The target is a bacterial protein of the glyoxalase/bleomycin resistance protein/dioxygenase superfamily. The site is a proline-rich loop and the short helix after it, and the binder is a nanobody.

Target sequence: MLTSFYPVICTPRIQESRAFYTDLLGFAPTFEADWYVSLRRPGPLPYELALLDPAHPTLPEAYRTPVRGLLLNLEVEDVDAEWERLVVGEGLKPELELRDEDFGQRHFIVADPGGVLVDVITPIPPSGDFAAQYVPAGDRPEAPTRTRTGVHSARDQDPRAAMDG

Starting nanobody: QVQLQESGGGLVQAGGSLRLSCAASGSISSIYFMGWYRQAPGKEREFVAAIDNEDSTYYADSVKGRFTISRDNAKNTVYLQMNSLKPEDTAVYYCAVFEVGASPTFYWGQGTQVTVSS

Predicted complex (target, then binder):
């Protein structure tokens, strides 16, 4: 049974990216080292990510490279408020300016210090053409009801913790 | 699963009014918006109006100022008040619920016929 799922972003700019996610996007650190940072958004759901130095020997040698082509979706209640806060207030450069998409998103895109795109989205009704492309609900397995307890802490995923045994 | 029960369609003269309703039941806690799409014979289905879980409303340009969507939170029911109806509004009107997140999904009602005579 899967007990957690989170991306680990390879970047040489760990401290700059850590500040981006904590100071601007509301994540909190749960483990910090010069080569690895674990981040969690406070709240009932386990929204987690981590930052990893790509030079660290835990990676197979052929894979020690900064991440490219990653886009993170942050769905929010009010993307216009986030635009005002992040772009107007904090001065972040939008890589894509705030706009509506026929496929059902109002969004803008910024980049983290390592070039990872962050797509800030409020869902809107898609056009009829795009509405037909969504998977019919009758063909889906019913998702398990989630209880609030049993959320993994990032300390359980701390690479240094395994060395105590 | 979300299940949709539509009502309120019918025949009306141009300039008249009609009110559609759609009740949603089942696993409704993850619904992002409820609304209406319509399909005229020989045409593609098109967006009409929707209301989201924060009571923001959305309208197609062709219906703005004539149609009003509203929600009764106690019943998980949406209403479409259609005023100043035109023959171009003739279509089957489908209630729709959109669930959002990692696995976005549409749920569709069976449709209700609205016919506007000239």
């Amino acid at each position: 049974m899967l007990t957690s799922f989170y991306p680990v972003i390879c970047t040489p700019r760990i401290q700059e990216s850590r500040a981006f996610y904590t100071d601007l996007l509301g994540f909190a650190p749960t483990f910090e080292a010069d080569w690895y940072v674990s981040l969690r958004r406070p709240g009932p759901l386990p929204y987690e990510l981590a930052l990893l130095d790509p030079a660290h020997p835990t990676l197979p040698e052929a894979y020690r490279t900064p991440v490219r082509g990653l886009l993170l979706n942050l769905e929010v209640e009010d993307v216009d408020a986030e635009w005002e806060r992040l772009v107007v207030g904090e001065g972040l450069k939008p890589e894509l300016e705030l706009r509506d998409e026929d496929f059902g998103q109002r969004h803008f895109i910024v980049a983290d210090p390592g070039g990872v795109l962050v797509d800030v989205i409020t869902p809107i009704p898609p056009s009829g053409d795009f509405a037909a492309q969504y998977v019919p609900a009758g063909d889906r397995p019913e998702a398990p009801t989630r209880t609030r307890t049993g959320v993994h802490s990032a300390r359980d995923q701390d690479p240094r913790a395994a060395m105590d045994g | 699963q979300v299940q949709l029960q539509e009502s309120g369609g019918g025949l009306v003269q141009a300039g008249g009014s009609l009110r559609l309703s759609c009740a949603a039941s089942g696993s409704i806690s993850s619904i992002y918006f409820m609304g209406w799409y319509r399909q005229a014979p020989g045409k593609e289905r098109e967006f009409v109006a929707a209301i989201d879980n924060e009571d923001s409303t959305y309208y197609a340009d062709s219906v703005k100022g004539r149609f009003t969507i509203s929600r009764d939170n106690a019943k998980n029911t949406v209403y479409l008040q259609m005023n100043s109806l035109k023959p171009e509004d003739t279509a089957v009107y489908y209630c729709a619920v959109f669930e959002v997140g990692a696995s976005p999904t549409f749920y569709w009602g069976q449709g209700t016929q609205v016919t506007v005579s000239s």

All structures and outcomes here are computed, not measured, and reflect how a model judges each variant's interface. Numbering is sequential along each chain, not by an antibody scheme.

At the start, the binder's Tyr32, Phe33, Phe47 and Tyr58 cover the target loop of Pro123, Ile124, Pro125 and Pro126. Binder Tyr37, Phe98, Phe106 and Trp108 extend the contact from target Pro126 to Tyr134. Each variant mutates the baseline, the best binder so far.

## Variant 1: Ala50 and Thr105

Mutating alanine 50 to tryptophan and threonine 105 to aspartate is expected to hurt. Ala50 only grazes target Pro125, and Thr105 brushes target Tyr134, Val135 and Pro136. The variant cannot be placed reliably, and neither mutation can be blamed alone.

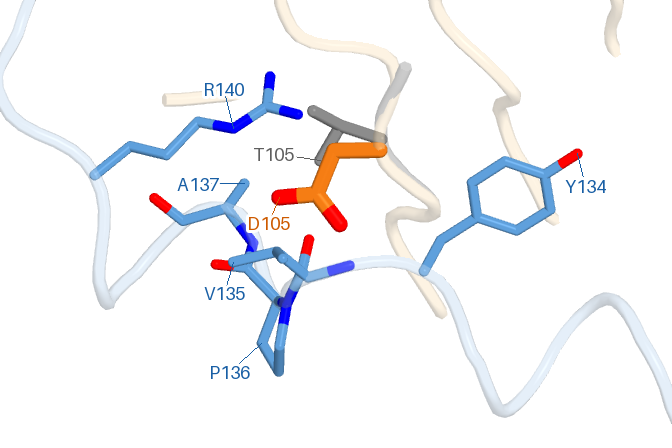
Threonine 105 (gray) to aspartate (orange), overlaid on the earlier pose near target Tyr134, Val135 and Pro136 (blue). Each close-up shows one of several predicted models, with close polar atoms joined by dashes; a bond that most other predictions lack is treated as absent in the text.

## Variant 2: Tyr107

Tyrosine 107 to phenylalanine ranks about level and is not kept. Neither ring holds a lasting target contact, so the hydroxyl seems unimportant here.

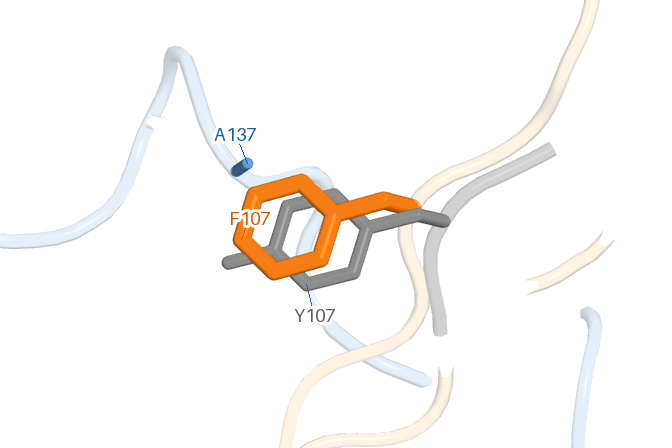
Tyrosine 107 to phenylalanine, with target Ala137.

## Variant 3: Tyr58

With tyrosine 58 changed to aspartate, the nanobody is predicted to bind worse. The CDR2 ring rests on target Pro125, whereas the variant finds no dependable pose. Aromatic faces pair well with proline rings, and a short, charged side chain probably cannot substitute.

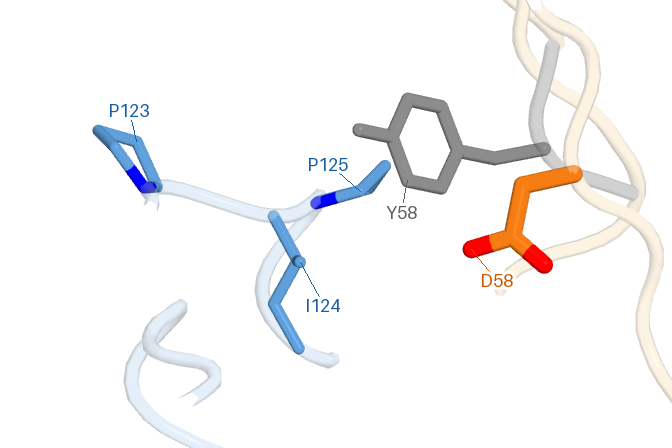
Tyrosine 58 to aspartate, with target Pro123, Ile124 and Pro125.

## Variant 4: Tyr32

Tyrosine 32 to aspartate comes out ahead in the prediction and becomes the baseline. This CDR1 position gives up its contact with target Pro123, and the binder shifts. Its Phe98 moves from target Tyr134 to Pro125 and Pro126, and its Val100 also reaches Pro126. The benefit may come from this reseating, since Asp32 itself makes no steady contact.

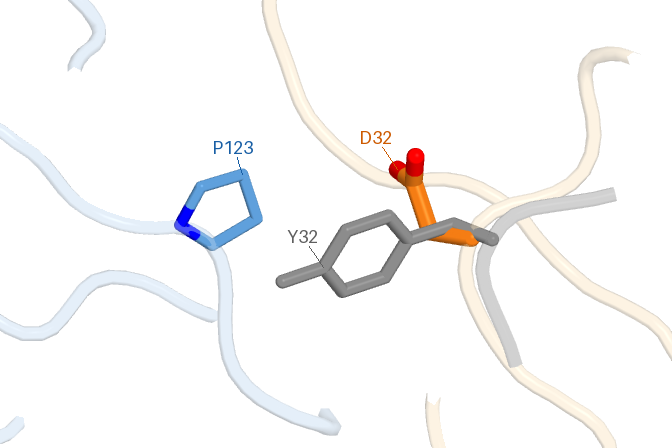
Tyrosine 32 to aspartate near target Pro123, with the old binder overlaid on the new pose.

## Variant 5: Asp52

Aspartate 52 to arginine ranks higher and is carried forward. The aspartate has no regular partner, but the arginine lies against target Pro123. Its longer side chain plausibly lets CDR2 cover more of the loop.

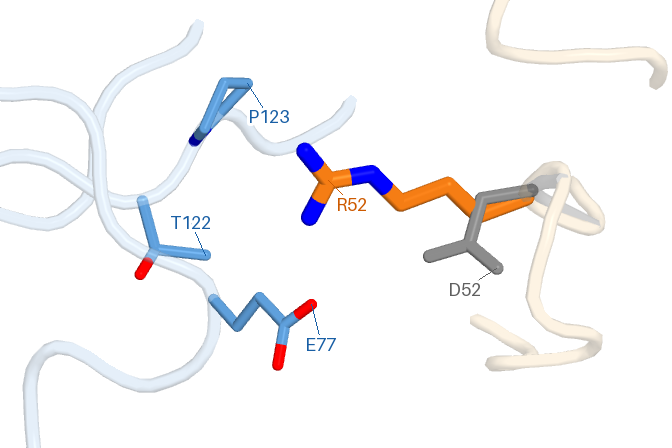
Aspartate 52 to arginine near target Glu77, Thr122 and Pro123, with the old binder overlaid on the new pose.

## Variant 6: Thr105

Threonine 105 to tyrosine falls behind in the prediction. Unlike the threonine, the tyrosine packs against target Val135 and Arg140. That arginine also gains a salt bridge with binder Glu99 and a hydrogen bond with binder Tyr107. However, binder Phe98 and Val100 lose target Pro125 and Pro126, respectively, which may outweigh the additions.

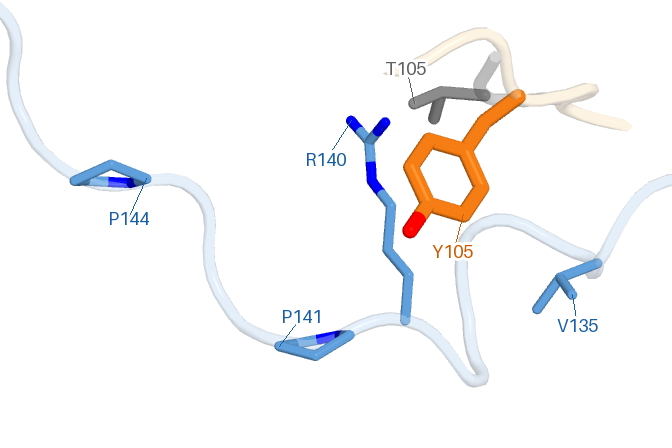
Threonine 105 to tyrosine, with target Val135 and Arg140.

## Variant 7: Ser27

Changing serine 27 to aspartate makes little predicted difference, so the baseline stands. Neither residue engages the target consistently from this part of CDR1.

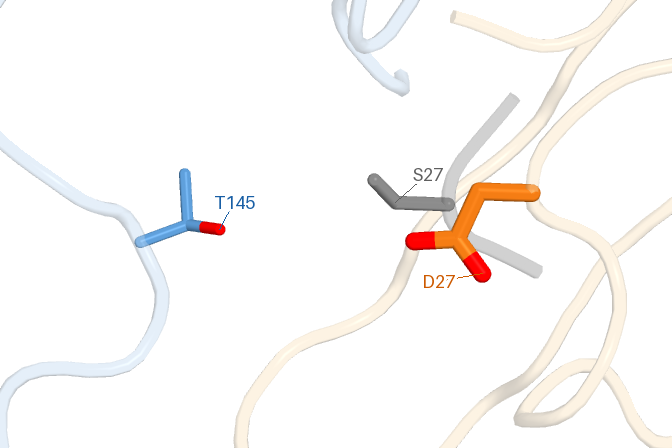
Serine 27 to aspartate, with target Thr145.

## Variant 8: Ala50 and Pro104

Together, alanine 50 to valine and proline 104 to arginine rank far lower. The positions keep their respective contacts with target Pro125 and Tyr134, and Arg104 adds a hydrogen bond to the backbone of target Phe103. Binder Glu99 and Thr105 engage target Arg140, while binder Val100 leaves target Pro126. Crowding at 50 or losing proline's rigidity in CDR3 could be responsible, but the two cannot be separated.

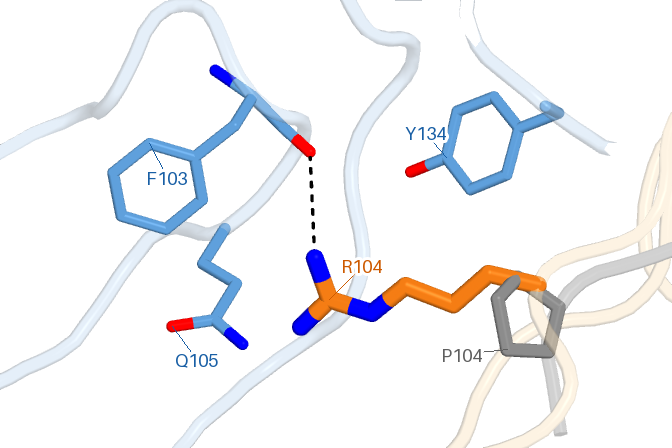
Proline 104 to arginine, with target Phe103, Gln105 and Tyr134.

## Variant 9: Phe106

Phenylalanine 106 to tyrosine is expected to hurt greatly. The phenylalanine spans target Pro126, Ala131 and Tyr134, while the tyrosine retains only Tyr134. Binder Val100 also loses target Pro126, although binder Arg52 gains a hydrogen bond to the backbone of target Pro123. The added hydroxyl probably fits poorly in this largely nonpolar spot.

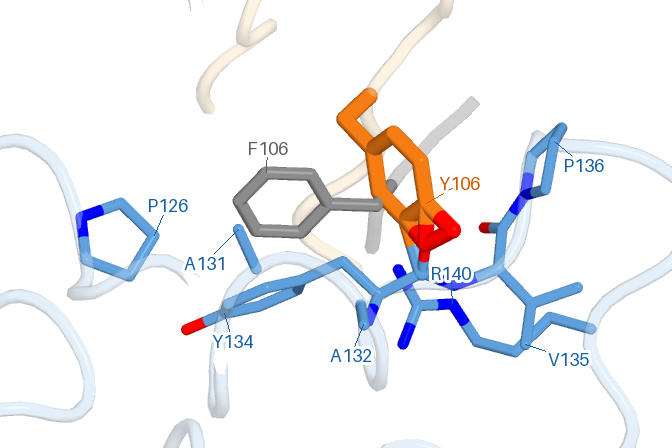
Phenylalanine 106 to tyrosine, with target Pro126, Ala131 and Tyr134.

## Variant 10: Gly101

The mutation of glycine 101 to tyrosine ranks lower. The glycine scarcely reaches target Glu75, whereas the tyrosine presses against both Glu75 and Pro123. These contacts do not explain the drop, and CDR3 may simply need glycine's flexibility.

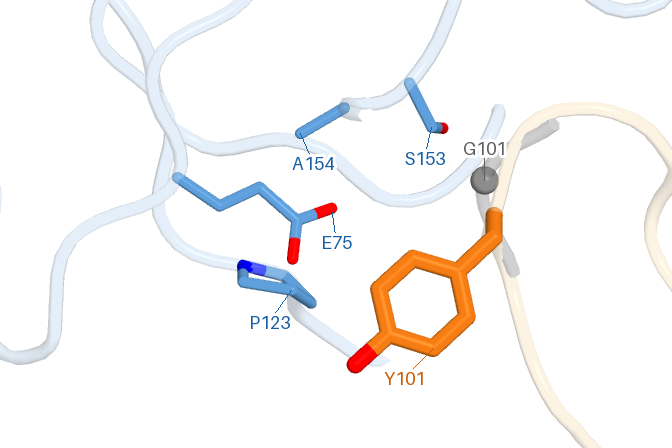
Glycine 101 to tyrosine near target Glu75 and Pro123, with the old binder overlaid on the new pose.

## Variant 11: Phe106

Predicted binding worsens on mutating phenylalanine 106 to isoleucine. The new side chain keeps target Ala131 and Tyr134, but both it and binder Val100 lose target Pro126. The backbone hydrogen bond from binder Arg52 reappears. Being hydrophobic is apparently not enough without the ring's shape and reach.

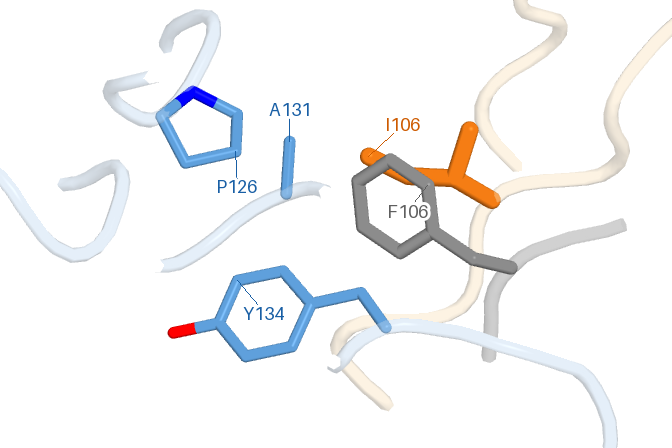
Phenylalanine 106 to isoleucine, with target Pro126, Ala131 and Tyr134.

## Variant 12: Tyr58

Tyrosine 58 to tryptophan comes out behind in the prediction. Both rings touch target Ile124 and Pro125, but the pose changes, and binder Phe98 and Val100 lose target Pro125 and Pro126, respectively. The larger ring may lever CDR3 out of position.

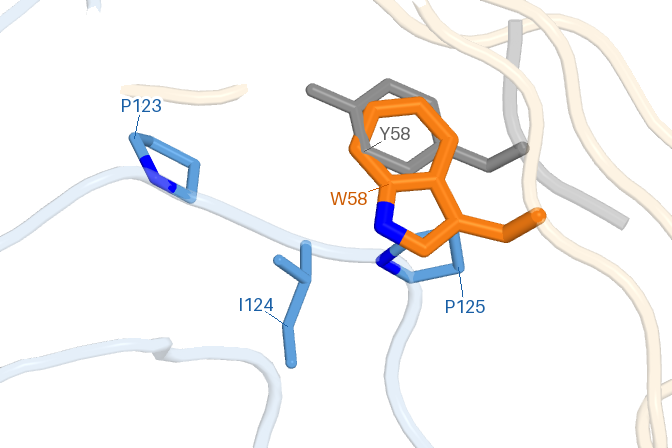
Tyrosine 58 to tryptophan, with target Pro123, Ile124 and Pro125.

## Variant 13: Ser30 and Phe106

A variant combining serine 30 to aspartate with phenylalanine 106 to leucine is predicted to bind far worse. Position 30 has no stable contact either way. Leu106 misses target Pro126, as isoleucine does, and binder Phe98 and Val100 each lose a proline contact. Leucine is the likelier cause, though Asp30 may contribute.

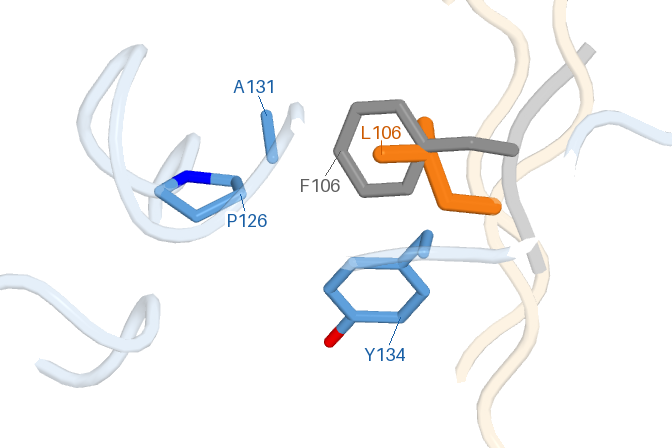
Phenylalanine 106 to leucine, with target Pro126, Ala131 and Tyr134.

## Variant 14: Phe33

Phenylalanine 33 to tryptophan ranks far below the baseline. The CDR1 phenylalanine lies along target Pro123, Ile124 and Pro125, but the tryptophan touches only Pro125. The bulkier ring seems unable to settle along the loop.

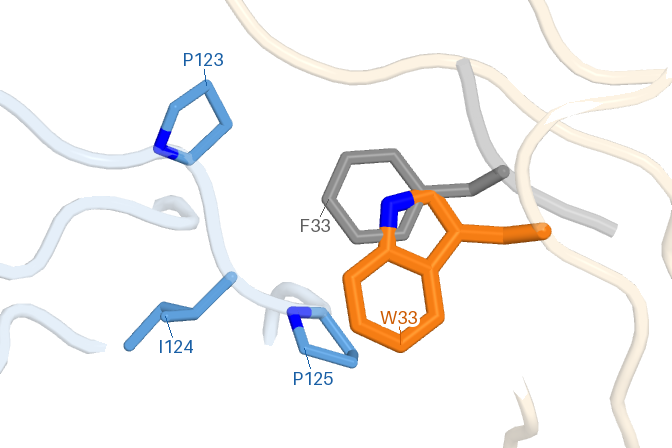
Phenylalanine 33 to tryptophan, with target Pro123, Ile124 and Pro125.

## Variant 15: Glu99 and Thr105

Pairing glutamate 99 to arginine with threonine 105 to tyrosine is expected to help, and both mutations join the baseline. Neither position contacts the target steadily before or after, but the binder shifts and its Ala102 backbone forms a hydrogen bond with target Glu75.

Tyr105 alone ranks lower on the same baseline, so Arg99 makes the difference in its presence. Removing Glu99 may prevent the salt bridge to target Arg140 from drawing CDR3 off the prolines. Arg99 alone remains untested.

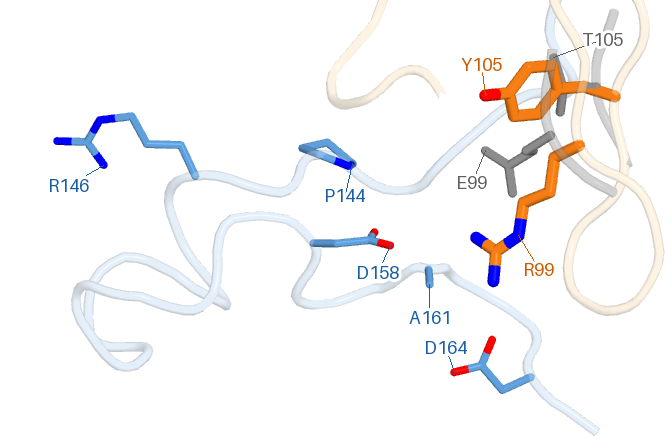
Glutamate 99 to arginine and threonine 105 to tyrosine, with target Pro144, Arg146, Asp158 and Asp164.

## Variant 16: Asp55

Aspartate 55 to glycine leaves the ranking essentially unchanged and is not adopted. Neither residue has a steady target partner. Elsewhere, binder Tyr107 gains target Ala137 while binder Val100 loses target Gly104, perhaps an even trade.

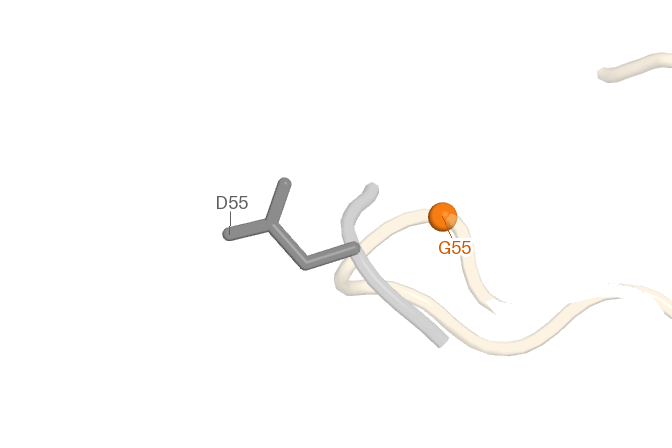
Aspartate 55 to glycine, with no target residue near enough to draw.

## What the predictions favor

Variant 15 is the best design, ranking far above the start with a confidently predicted interface. It carries tyrosine 32 to aspartate, aspartate 52 to arginine, glutamate 99 to arginine and threonine 105 to tyrosine.

Final nanobody: QVQLQESGGGLVQAGGSLRLSCAASGSISSIDFMGWYRQAPGKEREFVAAIRNEDSTYYADSVKGRFTISRDNAKNTVYLQMNSLKPEDTAVYYCAVFRVGASPYFYWGQGTQVTVSS

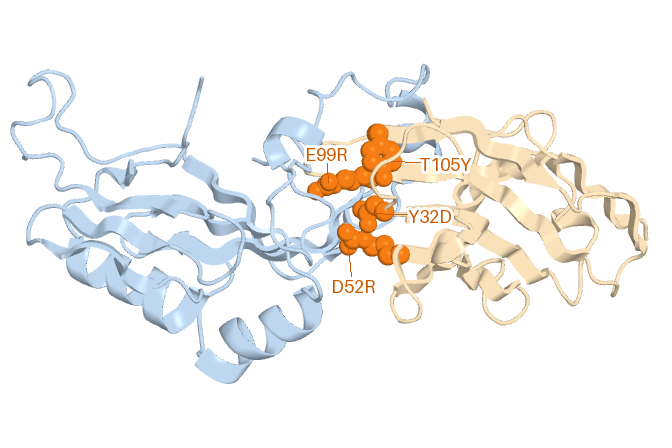
The final complex, with the target pale blue, the binder pale orange and mutated side chains as orange spheres.

The predictions favor a close, mostly nonpolar fit around the target loop from Pro123 to Pro126. Binder Phe33, Phe47, Ala50, Tyr58 and Phe98 surround target Pro125, and the long Arg52 reaches target Pro123. Binder Phe98, Val100 and Phe106 cover target Pro126, whose backbone forms a hydrogen bond with binder Tyr37. Binder Tyr37, Phe106 and Trp108 also rest on the target helix at Ala131.

Among the binder residues tried, the predictions prefer phenylalanine at 33 and 106, tyrosine at 58, glycine at 101 and aspartate at 32, with Tyr105 favored only alongside Arg99. They disfavor larger rings at 33 or 58, aspartate at 58, and a hydroxyl or aliphatic replacement at 106. Above all, they discourage trading proline packing for contacts elsewhere, since every variant seen to part binder Val100 from target Pro126 ranks lower.